Designing an antibody Fv against an Actinomycetes CdiI C-terminal domain-containing protein

The target, a CdiI C-terminal domain-containing protein: MDLIFWTVADYSRSWERALRELEASDNSTSCLISSITDPETANFIFCWPIYREGESVHVQNSIIFLDGLEEEFNPQEPWRYVEARSLVDEDGNQISEWSTTVSEVRRFRESIGGQ

The starting antibody: VH: EVQLVQSGAEVKKPGASVKVSCKASGYTITSNLMYWVRQAPGQGLEWIGEIFPKYGLANFNEKFKSRATLTVDTSTSTAYLELSSLRSEDTAVYYCARNPTFDYWGQGTLVTVSS VL: DIQMTQSPSSLSASVGDRVTITCKASQNFLFPAAWFQQKPGKAPKGLIYSLSNLYSGVPSRFSGSGSGTDFTLTISSLQPEDFATYYCQQYFFGLATFGQGTKVEIK

Predicted structure:
């Protein structure tokens, strides 16, 4: 986690917003920015794509490449840059993921959202 | 069968550098994050960092960020940890690992730092 | 600044005993704890990922539970091969953090 561009409080606010996106439907997608440098000079950021499937939530490690975007990167809505969930990448390689539940996500969001 | 085979033990003097290798077989090394963990004698596990092998991009525990380098040679399916400016407290067994979906650890590499 | 605190740091138990190890995170985190077993001179071995999911080949006597900041590893009936050190782990902010370990010894 880079703390030069964003403070811990900035990450927490971004995460709270991103986790609210999972409430949109039982099959929603969001993204947590896990490390960000100044997007006007950076080529990429680190993130956790988050995929909801009913009561299950799956999270992967990924990278958003900024130099390939047709519009300026919006760190307020990182879920716009996330691809659909896959367990296999374009080269046929298995993608690792973590699993949790909607109730754990809500508990975590409540713990950071009061700040 | 997935295997992670590490390089042999090393003895170093303070101020030197060490480079530990981790050769992957039984899967495509680019498909998952590679983690590096160390364990000082009689102590617990300490996470050093992770690398996205496909892109050669790494995240570090802040404690190691200034002294650690993670790389992957995809042609030899080998990941590397280089730790510079060694101190006696860097004496530890160093592990590579692939987590969280699959539990695969290297056998460990003892690095001893003494004058 | 995330810390994982295990209890107890060590325990003595007999074959057949029910063993419970707890892990407390210094903050709430999104991902439930993972658990690892380590025997002397060996690499760690995964037991449980994402709170309660057993890694492949892990016996059903191992179980994980908990929520928020409090997590528990249970061994329902301790076997001779279970005498080892156990670590909880969480992954947060691109940083993995391990507990200090719990050594389970034969009584």
């Amino acid at each position: 986690m880079d703390l030069i561009f964003w403070t811990v409080a900035d990450y927490s606010r971004s995460w709270e917003r991103a986790l609210r996106e999972l409430e949109a439907s039982d099959n929603s997608t969001s993204c947590l920015i896990s490390s960000i440098t100044d997007p006007e000079t950076a080529n990429f950021i680190f993130c956790w794509p988050i995929y909801r499937e009913g009561e299950s939530v799956h999270v992967q490690n990924s990278i958003i490449f900024l130099d390939g975007l047709e519009e300026e990167f919006n760190p307020q809505e990182p879920w716009r840059y996330v691809e659909a969930r896959s367990l296999v990448d374009e080269d046929g390689n298995q993608i690792s993921e973590w699993s949790t539940t909607v109730s754990e996500v809500r508990r975590f969001r409540e713990s950071i959202g009061g700040q | 069968e997935v295997q992670l085979v590490q390089s042999g033990a090393e003895v170093k003097k303070p101020g030197a550098s060490v480079k530990v290798s981790c050769k992957a077989s039984g899967y495509t090394i680019t498909s998952n994050l590679m983690y590096w963990v160390r364990q000082a004698p009689g102590q617990g596990l300490e996470w050093i960092g992770e690398i996205f092998p496909k892109y050669g991009l790494a995240n570090f525990n802040e404690k190691f960020k200034s002294r650690a380098t993670l790389t992957v040679d995809t042609s030899t399916s080998t990941a590397y940890l280089e730790l510079s400016s060694l101190r006696s407290e860097d004496t530890a067994v160093y592990y590579c690992a692939r987590n969280p979906t699959f539990d695969y650890w290297g056998q460990g590499t003892l690095v001893t730092v003494s004058s | 600044d995330i810390q994982m605190t295990q209890s107890p740091s060590s325990l003595s138990a007999s074959v057949g005993d029910r063993v419970t190890i707890t892990c407390k995170a210094s903050q709430n985190f999104l991902f439930p704890a993972a658990w690892f077993q380590q025997k002397p001179g060996k690499a760690p071995k995964g037991l449980i990922y994402s709170l309660s999911n057993l890694y492949s080949g892990v016996p059903s006597r191992f179980s994980g539970s908990g929520s928020g900041t409090d997590f528990t590893l249970t061994i329902s009936s301790l076997q001779p091969e279970d005498f080892a050190t156990y670590y909880c782990q969480q992954y947060f902010f691109g940083l993995a953090t391990f507990g200090q370990g719990t050594k389970v010894e034969i009584k």

The site centres on target strands bearing Phe44, Phe46, Trp48, Ile63 and Trp98. Nearby helices contribute Trp15, Val105 and Phe108, and loops supply polar residues such as Asn61, Asn93 and Ser96. Binder residues are marked VH or VL, and numbering is sequential along each chain. All structures and binding effects here are computed predictions, not experimental measurements. Each step makes its swaps in the baseline, the best design so far.

Q: What follows from VH Tyr35→Phe + VL Gly94→Asp, in CDR-H1 and CDR-L3?

A: Predicted affinity is about the same, and the baseline stays. VL Asp94 gains a hydrogen bond to target Ser34, while VH position 35 loses its faint contact with target Trp98. A new hydrogen bond need not pay off, perhaps because a charged group must shed water to form it.

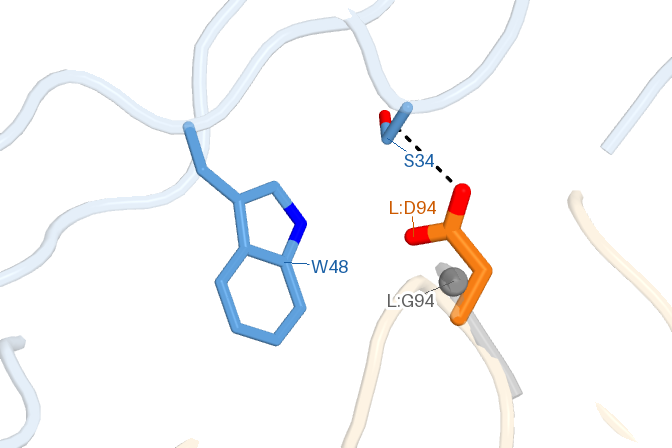
VL Gly94→Asp, with the old residue in gray, the new in orange, and target Ser34 and Trp48 in blue. In every panel, a dashed line is a polar contact in that particular model; the description keeps to bonds found in a majority of the models.

Q: How does VL Phe31→Gln, trading a ring for an amide in CDR-L1, fare?

A: It comes out roughly level in the prediction and is not kept. Glutamine still rests against target Trp98 but gives up Trp48 and Val59. Neighbouring VL Leu30 picks up target Trp48 and Trp98, which may compensate, although it loses its backbone hydrogen bond to target Thr100.

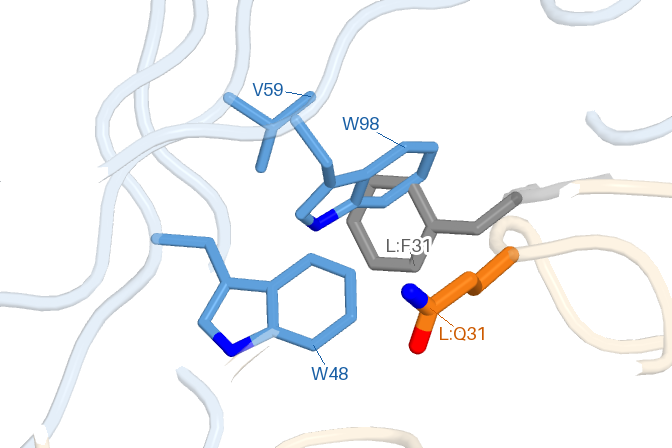
VL Phe31→Gln beside target Trp48, Val59 and Trp98.

Q: What about VH Leu33→Ile + VH Pro100→Asn, in CDR-H1 and CDR-H3?

A: The pair comes out far ahead in the prediction and becomes the baseline. Proline only grazed target Ser96 and Trp98. Asparagine hydrogen-bonds to Ser96, lies against Trp98 and also forms a backbone hydrogen bond with it. Proline has neither a polar side chain nor a backbone NH, so this swap plausibly suits the site. VH Ile33 meets target Asn61 as leucine did, and its share of the gain cannot be separated.

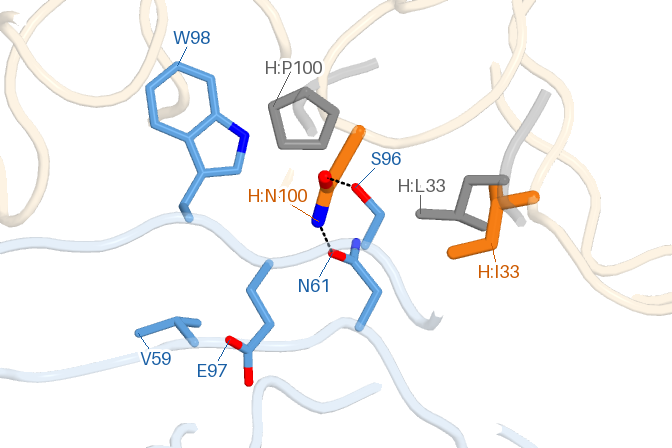
VH Leu33→Ile + VH Pro100→Asn with target Asn61, Ser96 and Trp98.

Q: What does VH Phe52→Asp do in CDR-H2?

A: It is predicted to destabilize the complex severely. The ring covered target Phe46, Asn61, Ser62 and Ile63. The variant cannot be placed reliably on the target, so its contacts are unknown, but a short, charged side chain is probably a poor match for this largely nonpolar patch.

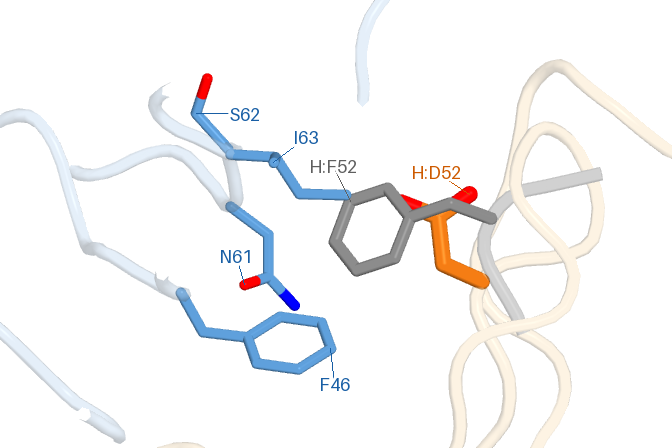
VH Phe52→Asp with target Phe46, Asn61, Ser62 and Ile63.

Q: How does VH Thr101→Leu + VL Leu30→Phe, in CDR-H3 and CDR-L1, compare?

A: Predicted affinity is higher, and both swaps carry forward. VL Phe30 retains leucine's contacts with target Val105 and Phe108 and the backbone hydrogen bond to Thr100, while also reaching target Leu19, Leu32 and Ile50. VH Leu101, like threonine, only skims target Glu97 and Trp98. Fuller occupation of a hydrophobic pocket is the likelier explanation, though neither swap is tested alone.

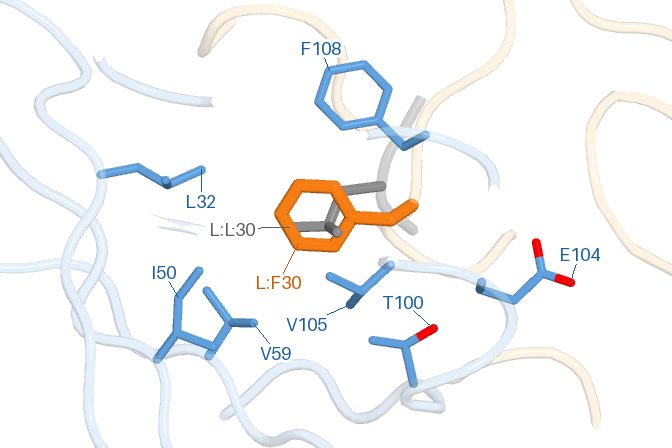
VL Leu30→Phe among target Leu32, Ile50, Thr100, Val105 and Phe108.

Q: What happens with VH Leu57→Lys in CDR-H2?

A: It falls behind in the prediction. Leucine lay against target Phe44, Ile63 and Phe65, and lysine lies against Phe44, Phe46 and Ile63. Packing persists, so the cost may come from bringing a charge onto a hydrophobic surface.

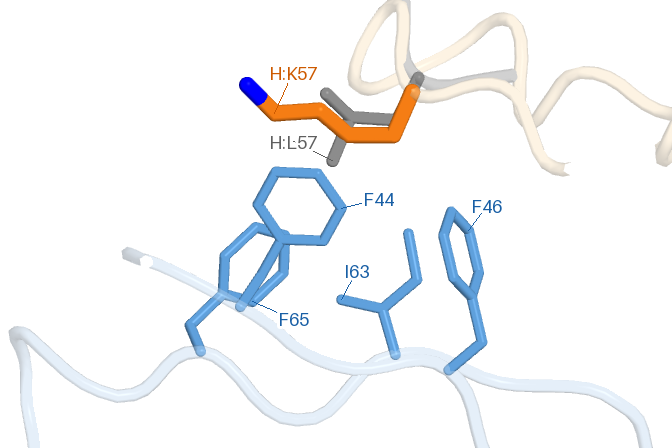
VH Leu57→Lys against target Phe44, Phe46, Ile63 and Phe65.

Q: And VH Asn99→Gln, which lengthens a CDR-H3 side chain by one carbon?

A: Predicted affinity is much lower. Asparagine rested on target Ser96, whereas glutamine makes a backbone hydrogen bond there and reaches target Trp98. Meanwhile VH Asn100 loses its own bond to Ser96 and its packing against Trp98, and VH Tyr35 loses its bond to target Asn61. The extra length appears to disturb a closely fitted polar network.

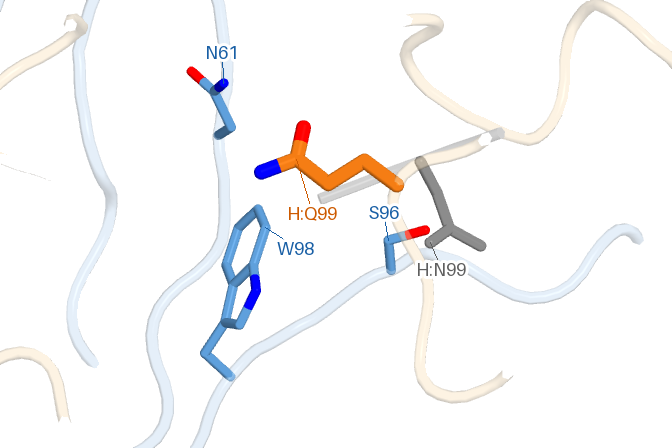
VH Asn99→Gln near target Asn61, Ser96 and Trp98.

Q: Where does VH Phe52→Leu + VL Phe30→Met, replacing two aromatic rings, land?

A: It lands far behind in the prediction. VH Leu52 holds on to target Phe46 and Ile63 but not Asn61 or Ser62, and VH Tyr35 and VH Glu50 lose their hydrogen bonds to Asn61. VL Met30 stays in the pocket without reaching target Leu32 or Ile50. Both side chains cover less of the target, and either could be responsible.

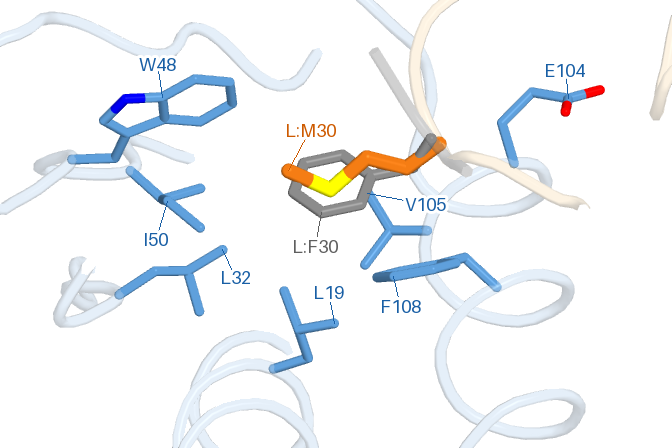
VL Phe30→Met among target Leu19, Leu32, Ile50, Val105 and Phe108.

Q: What is the effect of VH Leu101→Met in CDR-H3?

A: The swap is predicted to destabilize the complex. Leucine brushed target Glu97 and Trp98, and methionine brushes Ser96 and Glu97. Packing elsewhere is both gained and lost, so the contacts offer no clear explanation.

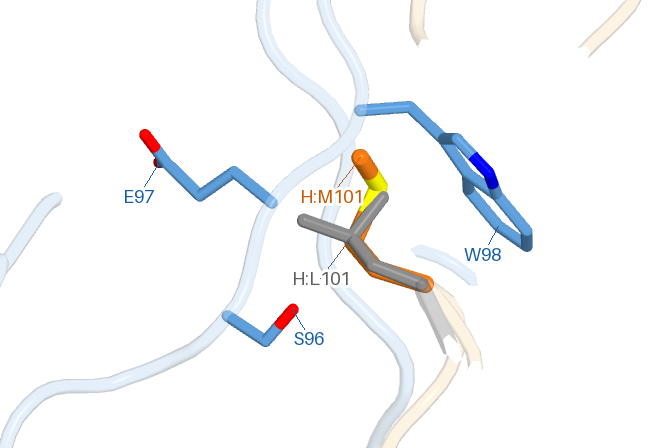
VH Leu101→Met beside target Ser96, Glu97 and Trp98.

Q: How does VH Asn59→Val + VL Phe30→Trp, in CDR-H2 and CDR-L1, turn out?

A: Predicted affinity is lower. VH Val59 touches target Phe46 as asparagine did. VL Trp30 gains target Trp15 and Val59 but loses Leu19 and Ile50, suggesting that the larger ring sits differently in the pocket. The valine may also contribute to the drop.

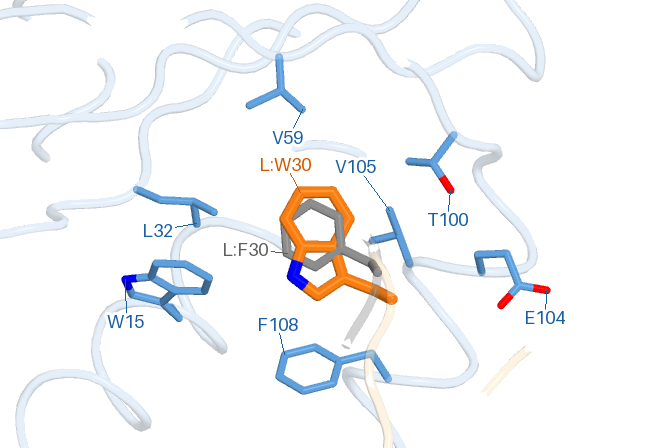
VL Phe30→Trp among target Trp15, Leu32, Val59, Val105 and Phe108.

Q: What does VL Phe31→Gln do on the current baseline?

A: This time it comes out ahead in the prediction and joins the baseline. Again glutamine keeps target Trp98 and releases Trp48 and Val59. Elsewhere, VH Leu57 gains target Phe46, VH Phe60 forms a backbone hydrogen bond with target Met1, and VH Asn100 replaces VH Tyr35 and VH Glu50 in bonding to target Asn61. The swaps kept since the earlier attempt, including adjacent VL Phe30, may let the interface settle differently. A swap's value can depend on its background.

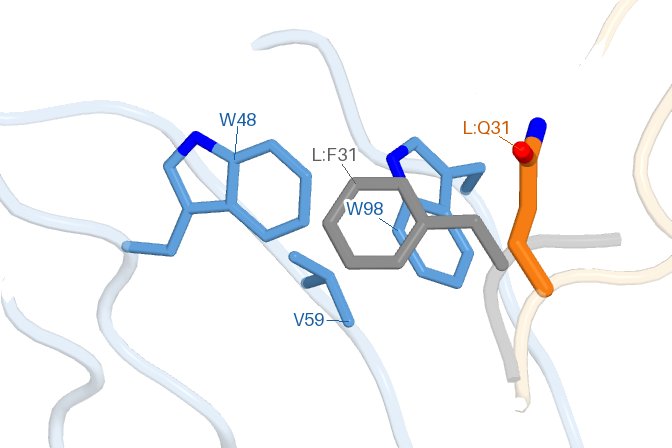
VL Phe31→Gln with target Trp48, Val59 and Trp98.

Q: What comes of VL Pro32→Asp + VL Ser50→Thr, in CDR-L1 and CDR-L2?

A: The pair is predicted to destabilize the complex strongly. Proline sat against target Thr100, while aspartate finds no lasting partner. Threonine loses serine's hydrogen bond to the backbone of target Ser99. Bonds from VL Asn28 to target Arg107 and from VL Gly68 to target Glu104 also vanish. Removing proline may loosen CDR-L1, but this step does not isolate that effect.

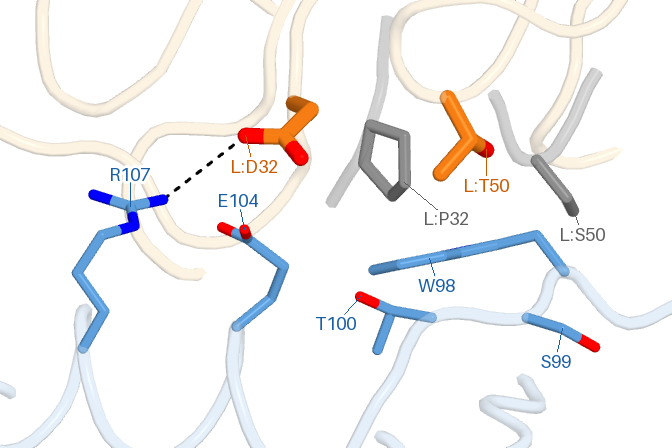
VL Pro32→Asp + VL Ser50→Thr near target Ser99, Thr100, Glu104 and Arg107.

Q: How about VH Thr28→Tyr + VH Leu57→Ala, in CDR-H1 and CDR-H2?

A: Predicted affinity hardly moves, so the baseline stands. VH position 28 only grazes target Asn93 with either residue. VH Ala57 keeps target Phe44 and Phe46 while losing Ile63 and Phe65. Unless the tyrosine masks a loss, this suggests that lysine's earlier difficulty at VH position 57 was not simply the absence of leucine.

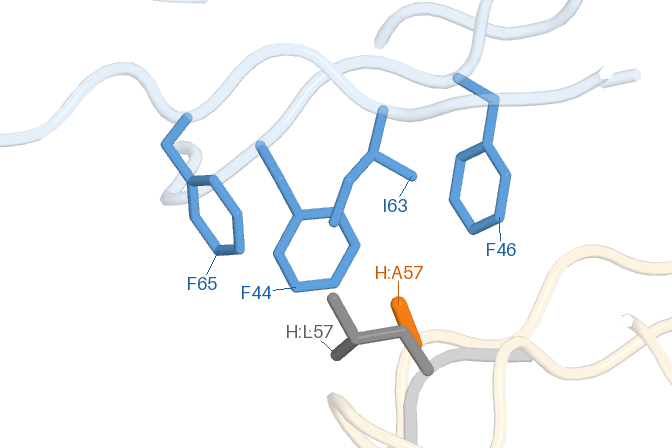
VH Leu57→Ala with target Phe44, Phe46, Ile63 and Phe65.

Q: What if VL Phe30→Ser puts a small polar residue in CDR-L1?

A: It comes out far behind in the prediction. In this baseline the ring contacts target Trp15, Leu32, Trp98, Thr100, Val105 and Phe108. Serine touches only Glu104 and Phe108, hydrogen-bonding to the Glu104 backbone. That bond apparently cannot make up for vacating the pocket.

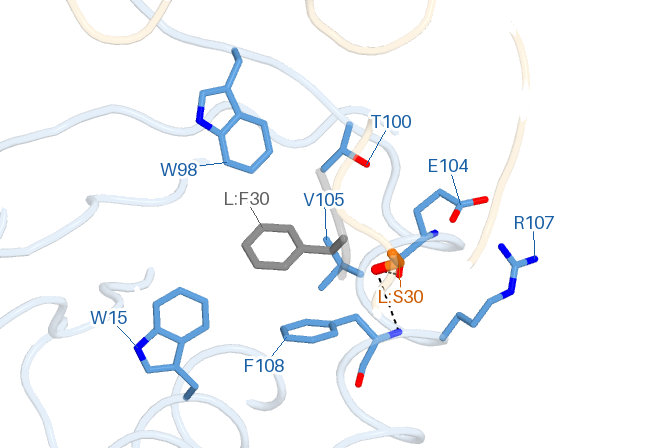
VL Phe30→Ser among target Trp15, Trp98, Glu104, Val105 and Phe108.

Q: And VL Phe30→Tyr, which adds a hydroxyl to the ring?

A: Predicted affinity is again much lower. Tyrosine lies against target Arg107 and Phe108, giving up the other pocket contacts and the backbone hydrogen bond to target Thr100. The pocket probably cannot accommodate the hydroxyl, which would push the ring out toward the helix surface.

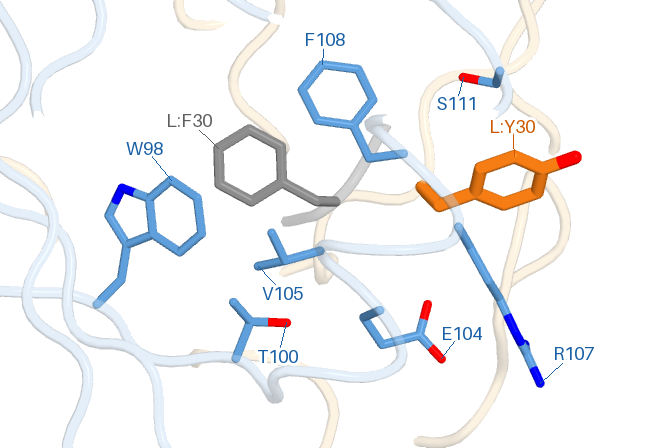
VL Phe30→Tyr near target Thr100, Val105, Arg107 and Phe108.

Q: What results from VH Phe52→Leu + VH Asn100→Asp, in CDR-H2 and CDR-H3?

A: The prediction puts it far behind. VH Leu52 again loses target Asn61. VH Asp100 keeps the hydrogen bond to Asn61 and the contact with target Trp98 but loses Ser96, perhaps because aspartate lacks the amide's hydrogen bond donor. Both steps containing VH Leu52 fare badly, which casts suspicion on it without proving it the cause.

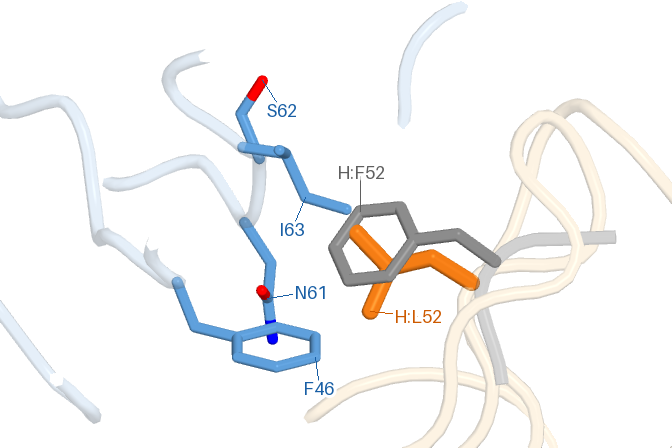
VH Phe52→Leu against target Phe46, Asn61, Ser62 and Ile63.

Q: How does VH Ile33→Ala + VL Ser50→Tyr, in CDR-H1 and CDR-L2, perform?

A: Predicted affinity is lower. VH Ala33 scarcely reaches target Asn61, where isoleucine packed, and VH Asn100 loses its bonds to target Asn61 and Ser96. VL Tyr50 rests on target Ser99 and Thr100 without serine's hydrogen bond. Either weaker support for the polar network or the added bulk could explain this.

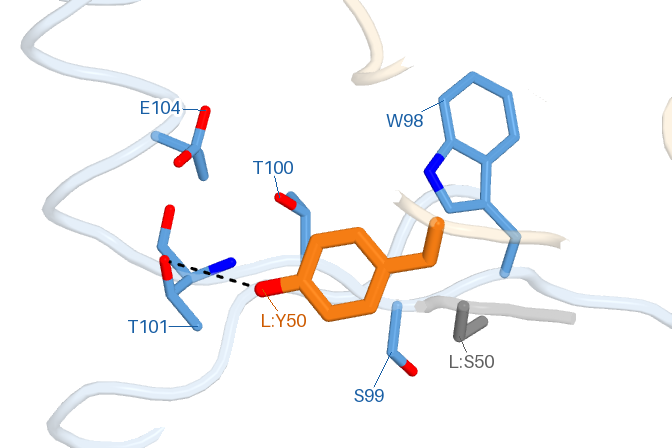
VL Ser50→Tyr beside target Trp98, Ser99 and Thr100.

Q: What does VH Ser31→Gly + VL Ser50→Gly do in those same loops?

A: It comes out about even in the prediction and is not adopted. VH position 31 goes from packing against target Asn93 to skimming Asp89, Asn93 and Gln94. VL Gly50 loses the hydrogen bond to target Ser99, suggesting that this bond is dispensable and that its loss alone does not explain the steps with threonine or tyrosine here.

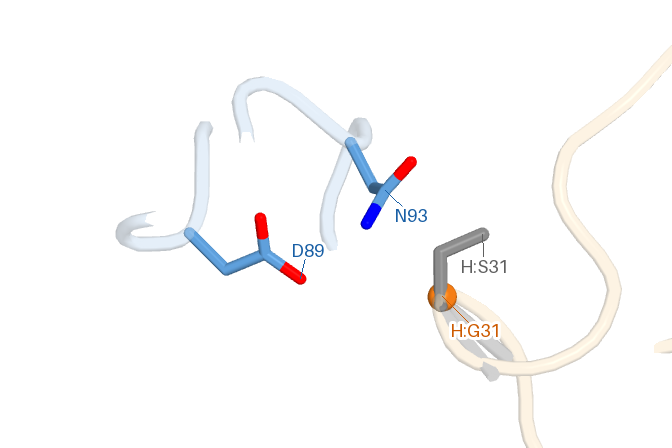
VH Ser31→Gly near target Asp89 and Asn93.

The best design carries VH Leu33→Ile + VH Pro100→Asn + VH Thr101→Leu + VL Leu30→Phe + VL Phe31→Gln. It comes out far ahead of the start in the prediction, with a confidently modelled interface.

Its sequence: VH: EVQLVQSGAEVKKPGASVKVSCKASGYTITSNIMYWVRQAPGQGLEWIGEIFPKYGLANFNEKFKSRATLTVDTSTSTAYLELSSLRSEDTAVYYCARNNLFDYWGQGTLVTVSS VL: DIQMTQSPSSLSASVGDRVTITCKASQNFFQPAAWFQQKPGKAPKGLIYSLSNLYSGVPSRFSGSGSGTDFTLTISSLQPEDFATYYCQQYFFGLATFGQGTKVEIK

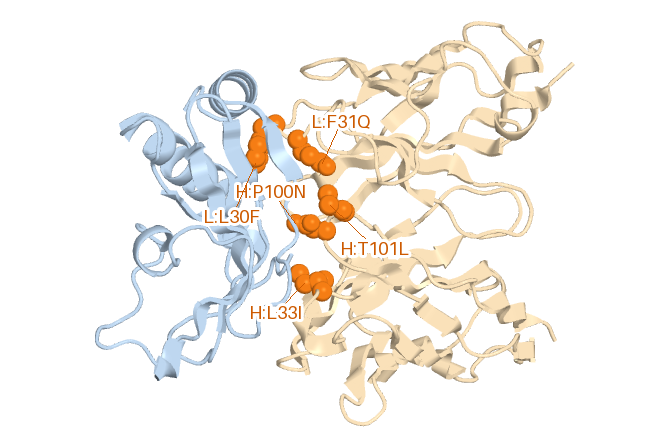
The final complex, with the target in pale blue, the binder in pale orange and the side chains that differ from the start as orange spheres.

Against this target, the predictions favor two hydrophobic anchors and a closely fitted polar centre. At VL position 30 they favor phenylalanine, in the pocket lined by target Trp15, Leu32, Val105 and Phe108. At VH position 52 they favor another phenylalanine, over target Phe46 and Ile63, with VH Tyr55 and VH Leu57 covering the adjoining nonpolar surface. Around target Asn61, Ser96 and Trp98 they favor short, neutral amides at VH positions 99 and 100, accompanied by VH Ile33 and VH Leu101. Glutamine is favored at VL position 31 once the other swaps are present.

The predictions argue against serine or tyrosine at VL position 30, aspartate at VH 52, lysine at VH 57, glutamine at VH 99 and methionine at VH 101. Paired swaps also advise caution in replacing VL Pro32, shrinking VH Ile33, or giving either anchor a different hydrophobic residue. The peripheral VH positions 28 and 31 appear more forgiving.